Q: Which surface of the target does the binder cover?

A: It covers a helix of phospholipase A2 that mixes hydrophobic side chains with arginines, along with the nearby N-terminal stretch. All structures and binding effects here are model predictions, not experimental findings.

Q: These are the starting sequences.

Target: MIMVKIYGRYCGPGWTAGKARAAKDTPKKAFFAVKPIDALDNACRSHDWRCKRDGGCTSNSDRLLANAADKVAKDPSESRETRIAARVIRDGIMIASRIRLE

Binder, a 78-residue minibinder: SDKARQAHGEIPANALKVLLKASKTDKNLEEKIDAAHEELKKSSDPLALYVKFVKQFATPKESAKLEKLLAAFKKATQ

Predicted starting complex, target first:
Amino acid sequence: MIMVKIYGRYCGPGWTAGKARAAKDTPKKAFFAVKPIDALDNACRSHDWRCKRDGGCTSNSDRLLANAADKVAKDPSESRETRIAARVIRDGIMIASRIRLE
Amino acid sequence: SDKARQAHGEIPANALKVLLKASKTDKNLEEKIDAAHEELKKSSDPLALYVKFVKQFATPKESAKLEKLLAAFKKATQ
């Protein structure tokens, strides 16, 4: 079992609904019980859900997260801190997708 | 492997801490990150390139941590 909190409550491998647990091991009710802290965190929750539904992360689910993170990164209404975090998530998921760790 | 996934996840976690600190004094940081993003797309070893980029903003201790994580990833994926 791996756990890395990168950001918020959903961004990071094994970091789901603010707890050290894999998305695949989190029942649907518990999965959505905790509100994401912002739009970036919501994008991570959506990605975690897609990976659970699909039995693993795919190039499509990773691309959707990268695109959502990029939109947050370039949204001037978001704080600079959030825009920087979004860029880190975008780049992290792009790298993971290219080397496909599954 | 779980070790490779752990090391890969820890690199962005450490990068975020480094880059958030740098953002307090580098008003062009977002542009620098976006330029690096475009180079990552072309790279044959994007994780190593990302670590090299982040180390530009890191203290020696932070740099050593990033390098240890990169080495752990490389070993786990042999």

How is each variant judged?

A: Against the template, the best design so far. Changed residues are always the binder's, and the residues they contact are the target's.

Q: What does D2L+I33S do?

A: D2 rests on I2, and I33 on R87. Predicted binding is about the same, so the template stays. L2 still meets I2, while the small S33 only grazes R87, R90 and D91, suggesting that this packing matters little.

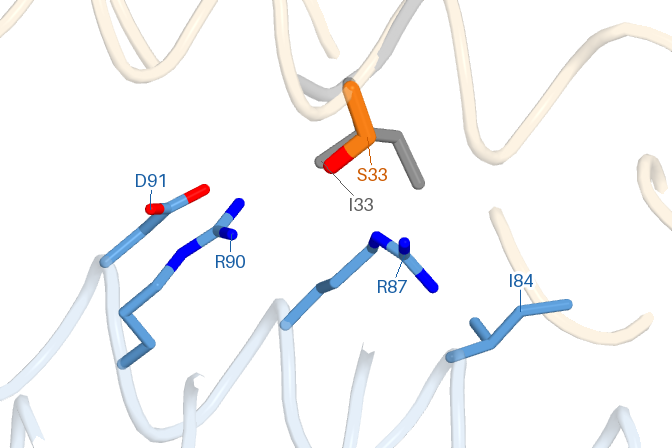
I33S near target R87, R90 and D91, with the old side chain gray, the new one orange and target residues blue. In every panel, a dashed line is a polar contact in that particular model; the text follows the consensus of the predictions, so the two can differ.

Q: And H8Y+I33L?

A: H8 lies against A96, and I33 against R87. Computed binding holds level. Y8 hydrogen-bonds to the backbone of G92 and A96 and reaches I95, I99 and L101, while L33 adds I84. Binder Q6 loses a hydrogen bond, which may offset these additions.

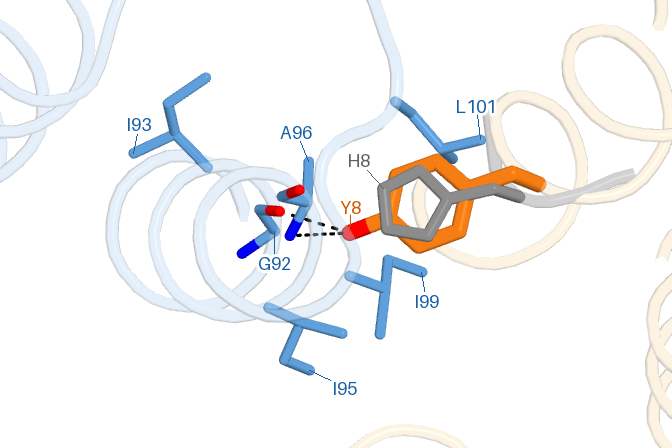
H8Y with target G92, I95, A96, I99 and L101.

Q: What about P12I+L16D?

A: P12 touches I6, and L16 covers I84, A85 and V88. The pair is predicted to bind better and becomes the template. I12 keeps I6 and adds G92, whereas D16 retains only V88. Replacing proline may steady the first helix, and isoleucine can fill the space over a glycine, but neither change is isolated.

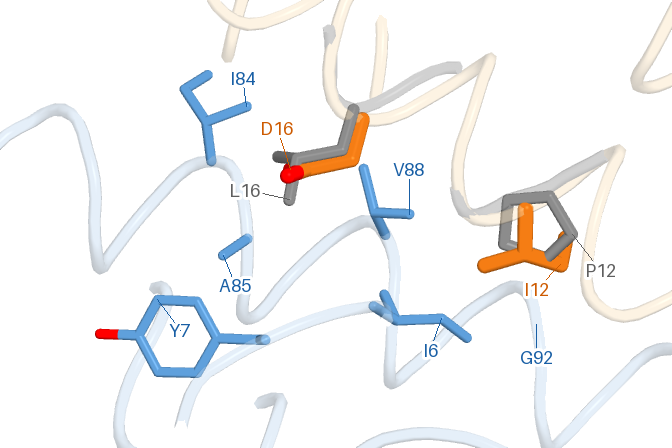
P12I and L16D with target I6, I84, A85, V88 and G92.

Q: How does E10Q+E30I fare?

A: E10 skims V4, and E30 forms salt bridges with R83 and R87. The predicted effect is neutral. Q10 settles on V4, and I30 lies against R80, I84 and R87. Packing on the arginines' carbon chains may compensate for the lost charge pairing.

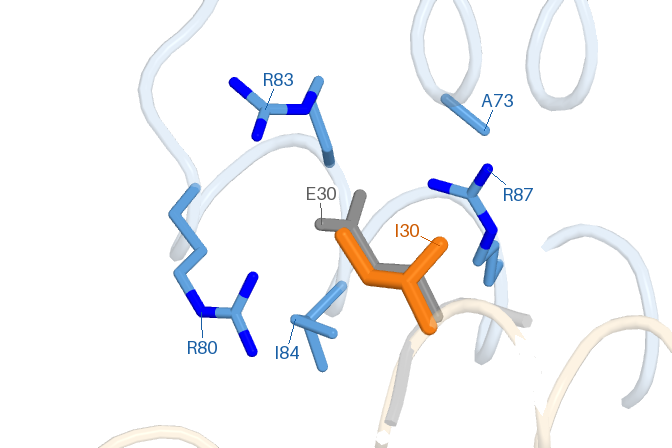
E30I with target R80, R83, I84 and R87.

Q: And D16Q+K17L?

A: D16 touches V88, while K17 has no lasting contact. Computed binding goes up, and both changes enter the template. Q16 meets I6 and V88 and hydrogen-bonds to the V88 backbone, and L17 covers V4 and I6. Uncharged side chains probably suit this hydrophobic patch, though the credit cannot be divided. Binder I12 now sits on G92, I95 and A96, and binder H8 reaches I95 and I99.

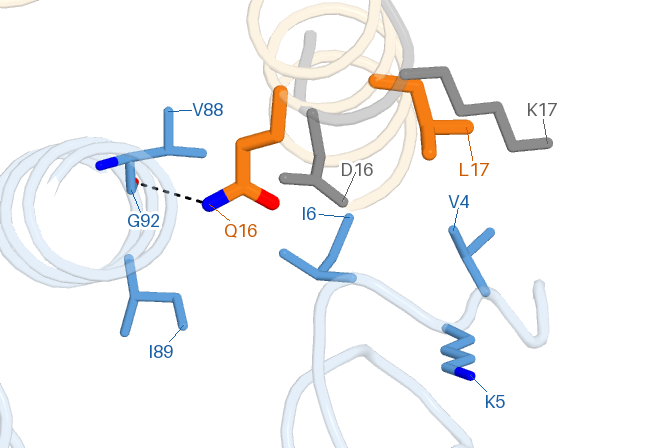
D16Q and K17L with target V4, I6 and V88, the old binder overlaid on the new pose.

Q: What happens with E10F+L29N?

A: E10 now rests on I2, and L29 brushes R80 and I84. Predicted binding is essentially unchanged. F10 spans I2 and V4, and N29 only grazes R80. Both positions seem peripheral.

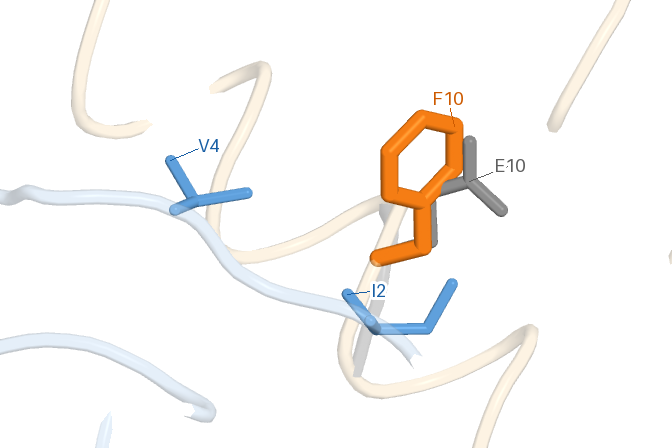
E10F with target I2 and V4.

Q: And with I12H+L49V?

A: I12 covers G92, I95 and A96, while L49 makes no steady contact. This variant is predicted to bind worse and is dropped. H12 keeps only G92, and binder H8 leaves I95 and I99. Lost hydrophobic packing is the likely cause, although V49, still without a target contact, could affect the fold.

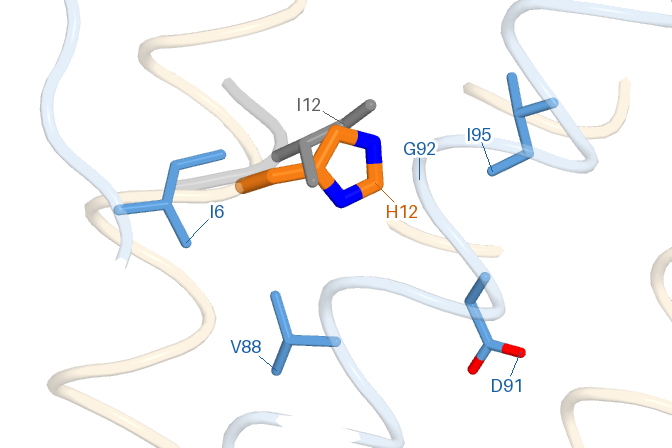
I12H with target I6, G92 and I95, the old binder overlaid on the new pose.

Q: What does I12Q+L40H give?

A: I12 has those same partners, and L40 lies on D91, M94 and I95. The predicted effect is negative, so the template stands. The binder shifts, Q12 touches I6 and G92, and H40 barely reaches M94 and R98. Both changes give up packing on I95, and either could be responsible.

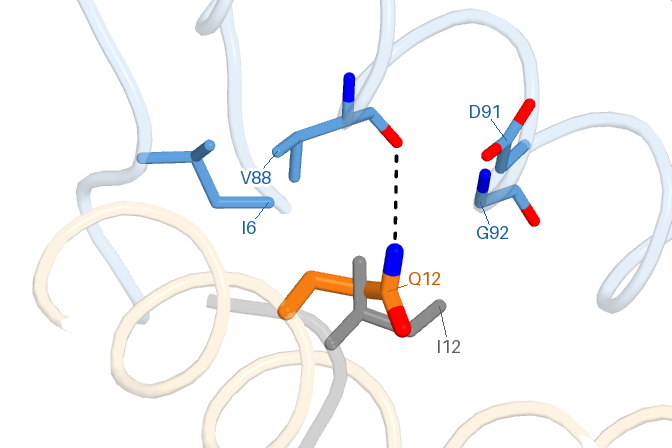
I12Q with target I6, V88 and G92, the old binder overlaid on the new pose.

Q: How about K27Q+L40R?

A: K27 grazes R80, and L40 sits on D91, M94 and I95. Computed binding stays about where it was. Q27 remains marginal, while R40 forms a salt bridge with D91 that may make up for the lost packing.

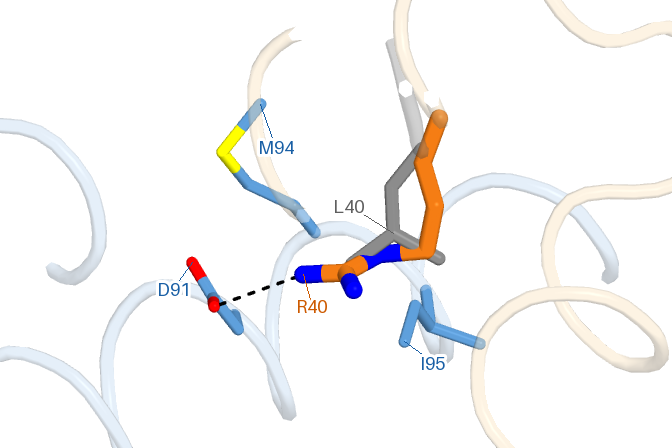
L40R with target D91, M94 and I95.

Q: And E30D+L40I?

A: E30 pairs with R83 and R87 and touches I84, and L40 contacts D91, M94 and I95. No real difference is predicted. The shorter D30 touches I84 and R87 without salt bridges, and I40 keeps M94 and I95. Again, the salt bridges at position 30 look dispensable.

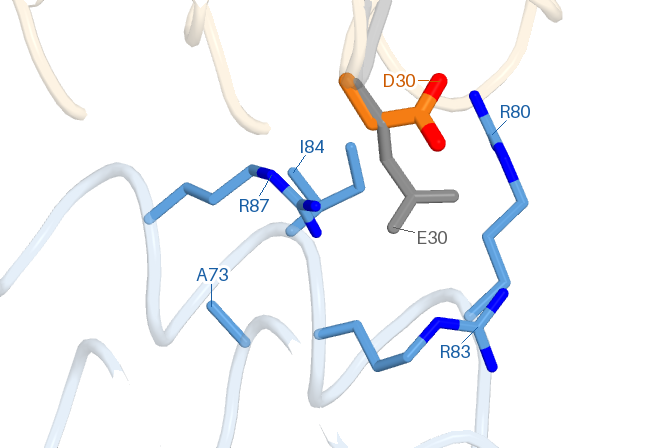
E30D with target R83, I84 and R87.

Q: What comes of Q16Y+L20I?

A: Q16 touches I6 and hydrogen-bonds to the V88 backbone, and L20 rests on I6 and A85. The pair is computed to be unfavorable and is not kept. Y16 lies on Y7, A85 and V88 without the hydrogen bond, and I20 moves to E81 and I84. Both leave I6, which may unsettle the first helix.

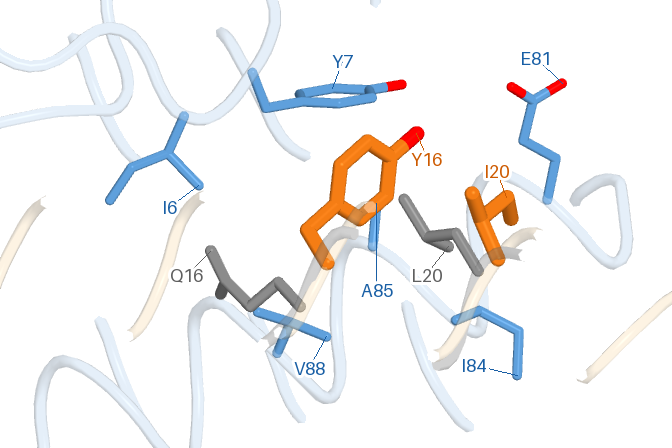
Q16Y and L20I with target I6, Y7, E81, I84, A85 and V88, the old binder overlaid on the new pose.

Q: And Q6E+L17I?

A: Q6 only brushes M1, while L17 covers V4 and I6. The predicted effect is negligible. E6 stays marginal, and I17 holds V4 alone, so a hydrophobic contact there may be enough.

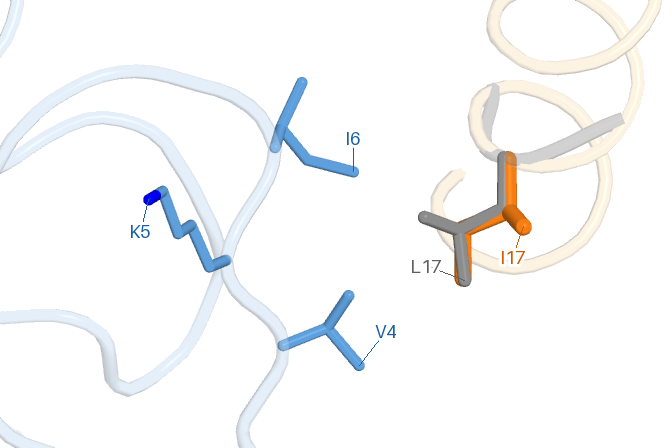
L17I with target V4 and I6.

Q: How does L40R+P46F compare?

A: L40 meets D91, M94 and I95, and P46 leans on R98. It is predicted to bind about as well as the template. R40 pairs with D91 and hydrogen-bonds through its backbone to R98, while F46 spreads over I95, R98, I99 and E102. Binder H8 and L47 lose I95, so contacts may simply be traded.

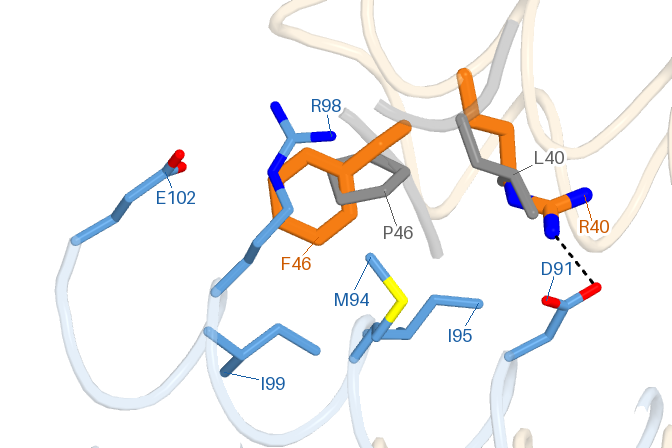
L40R and P46F with target D91, I95, R98, I99 and E102.

Q: What about Q16L+A36N?

A: Q16 lies on I6 and V88 with its hydrogen bond, and A36 has no regular target contact. Computed binding goes down, and the template is retained. L16 touches I6, Y7, A85 and V88 but cannot make that bond, and binder I12 slips off I95 and A96. The glutamine may hold the helix in register, though N36, which stays off the target, could also weaken the second helix.

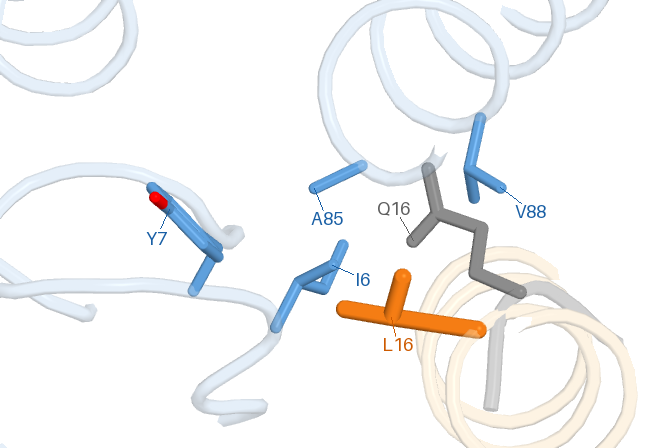
Q16L with target I6, Y7, A85 and V88, the old binder overlaid on the new pose.

Q: And D34E+L40M?

A: D34 forms salt bridges with R87 and R90, and L40 covers D91, M94 and I95. The pair is computed to be neutral. E34 keeps both bridges, though it approaches the like-charged D70, and M40 keeps leucine's partners. The chemistry is largely conserved, which probably explains the result.

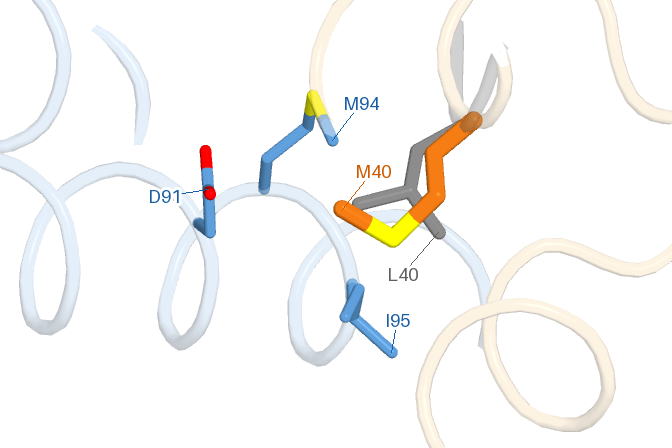
L40M with target D91, M94 and I95.

Q: What does K27R+Y50M do?

A: K27 skims R80, and Y50 rests on I95. Predicted binding hardly moves. R27 is just as marginal, and M50 still meets I95, so that contact apparently needs no aromatic ring.

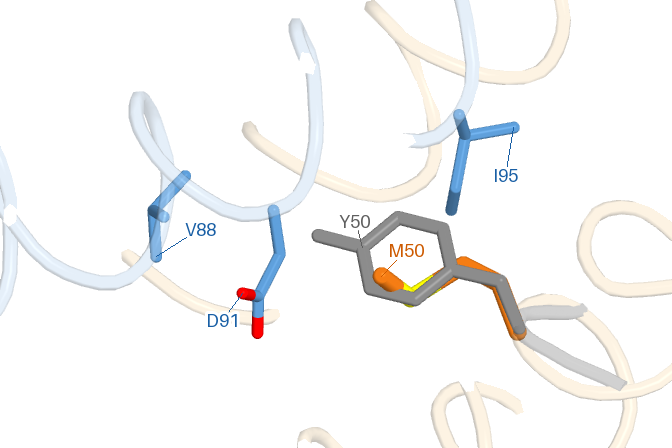
Y50M with target V88, D91 and I95.

Q: And E10L+S43P?

A: E10 touches I2, and the backbone of S43 hydrogen-bonds to R98. Computed binding is much the same. L10 stays on I2, and P43 loses the bond, but the backbone of binder L40 gains one to R98, perhaps replacing it.

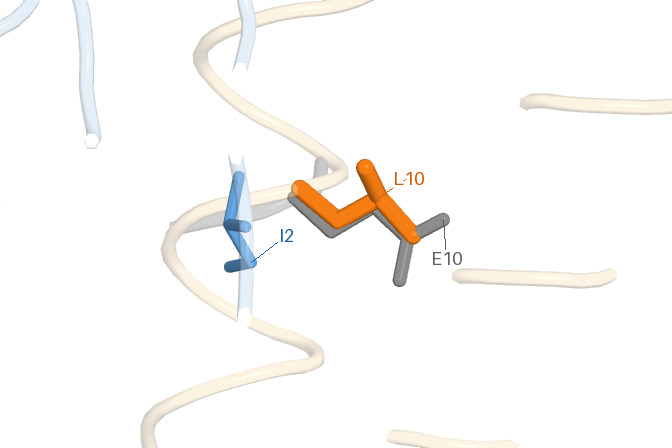
E10L with target I2.

Q: How does I12F+S23A turn out?

A: I12 covers G92, I95 and A96, while S23 touches I84 and has a backbone hydrogen bond to R80. The predicted effect is negative, and the variant is discarded. F12 lies on V88, D91 and G92, and binder H8 loses I95 and I99. A23 keeps the bond but not I84. The ring may be too bulky for isoleucine's site, although the alanine could contribute.

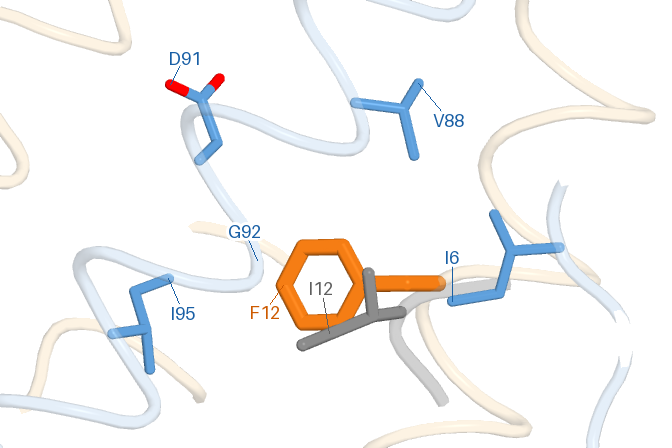
I12F with target V88, D91, G92 and I95, the old binder overlaid on the new pose.

Q: Which design is best overall?

A: The template from D16Q+K17L, which amounts to P12I+L16Q+K17L on the starting binder. It is predicted to bind far better than the start, with a confidently modelled interface.

Final binder: SDKARQAHGEIIANAQLVLLKASKTDKNLEEKIDAAHEELKKSSDPLALYVKFVKQFATPKESAKLEKLLAAFKKATQ

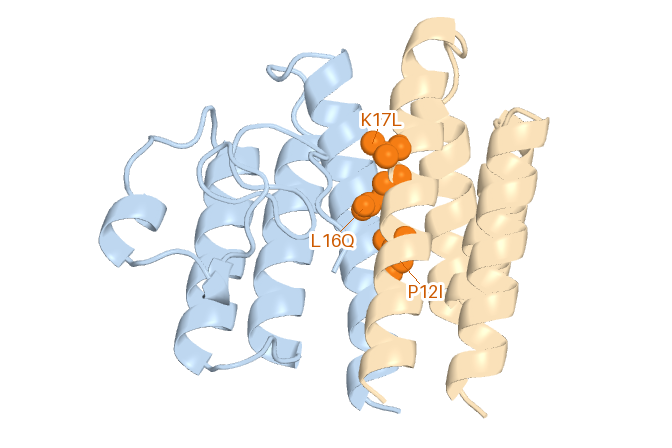
The whole final complex, with the target pale blue, the binder pale orange and side chains that differ from the start as orange spheres.

Q: What does this target want from a binder?

A: The predictions favor a first helix fitted closely between the target's N-terminal stretch and its helix. That means isoleucine at binder position 12 over G92, I95 and A96, glutamine at 16 bonding to the V88 backbone, and leucine or isoleucine at 17 against V4.

On the second helix, binder D34 pairs with target R87 and R90, and binder H37 hydrogen-bonds to target D91. Glutamate also serves at 34, but position 37 is untested. Position 40 accepts an aliphatic side chain or an arginine that pairs with D91, while 10, 27, 30 and 33 are tolerant.

The predictions argue against histidine, glutamine or phenylalanine at 12, tyrosine or leucine at 16, and possibly histidine at 40, although each comes paired with another change. Extra contacts at the edges bring no computed gain.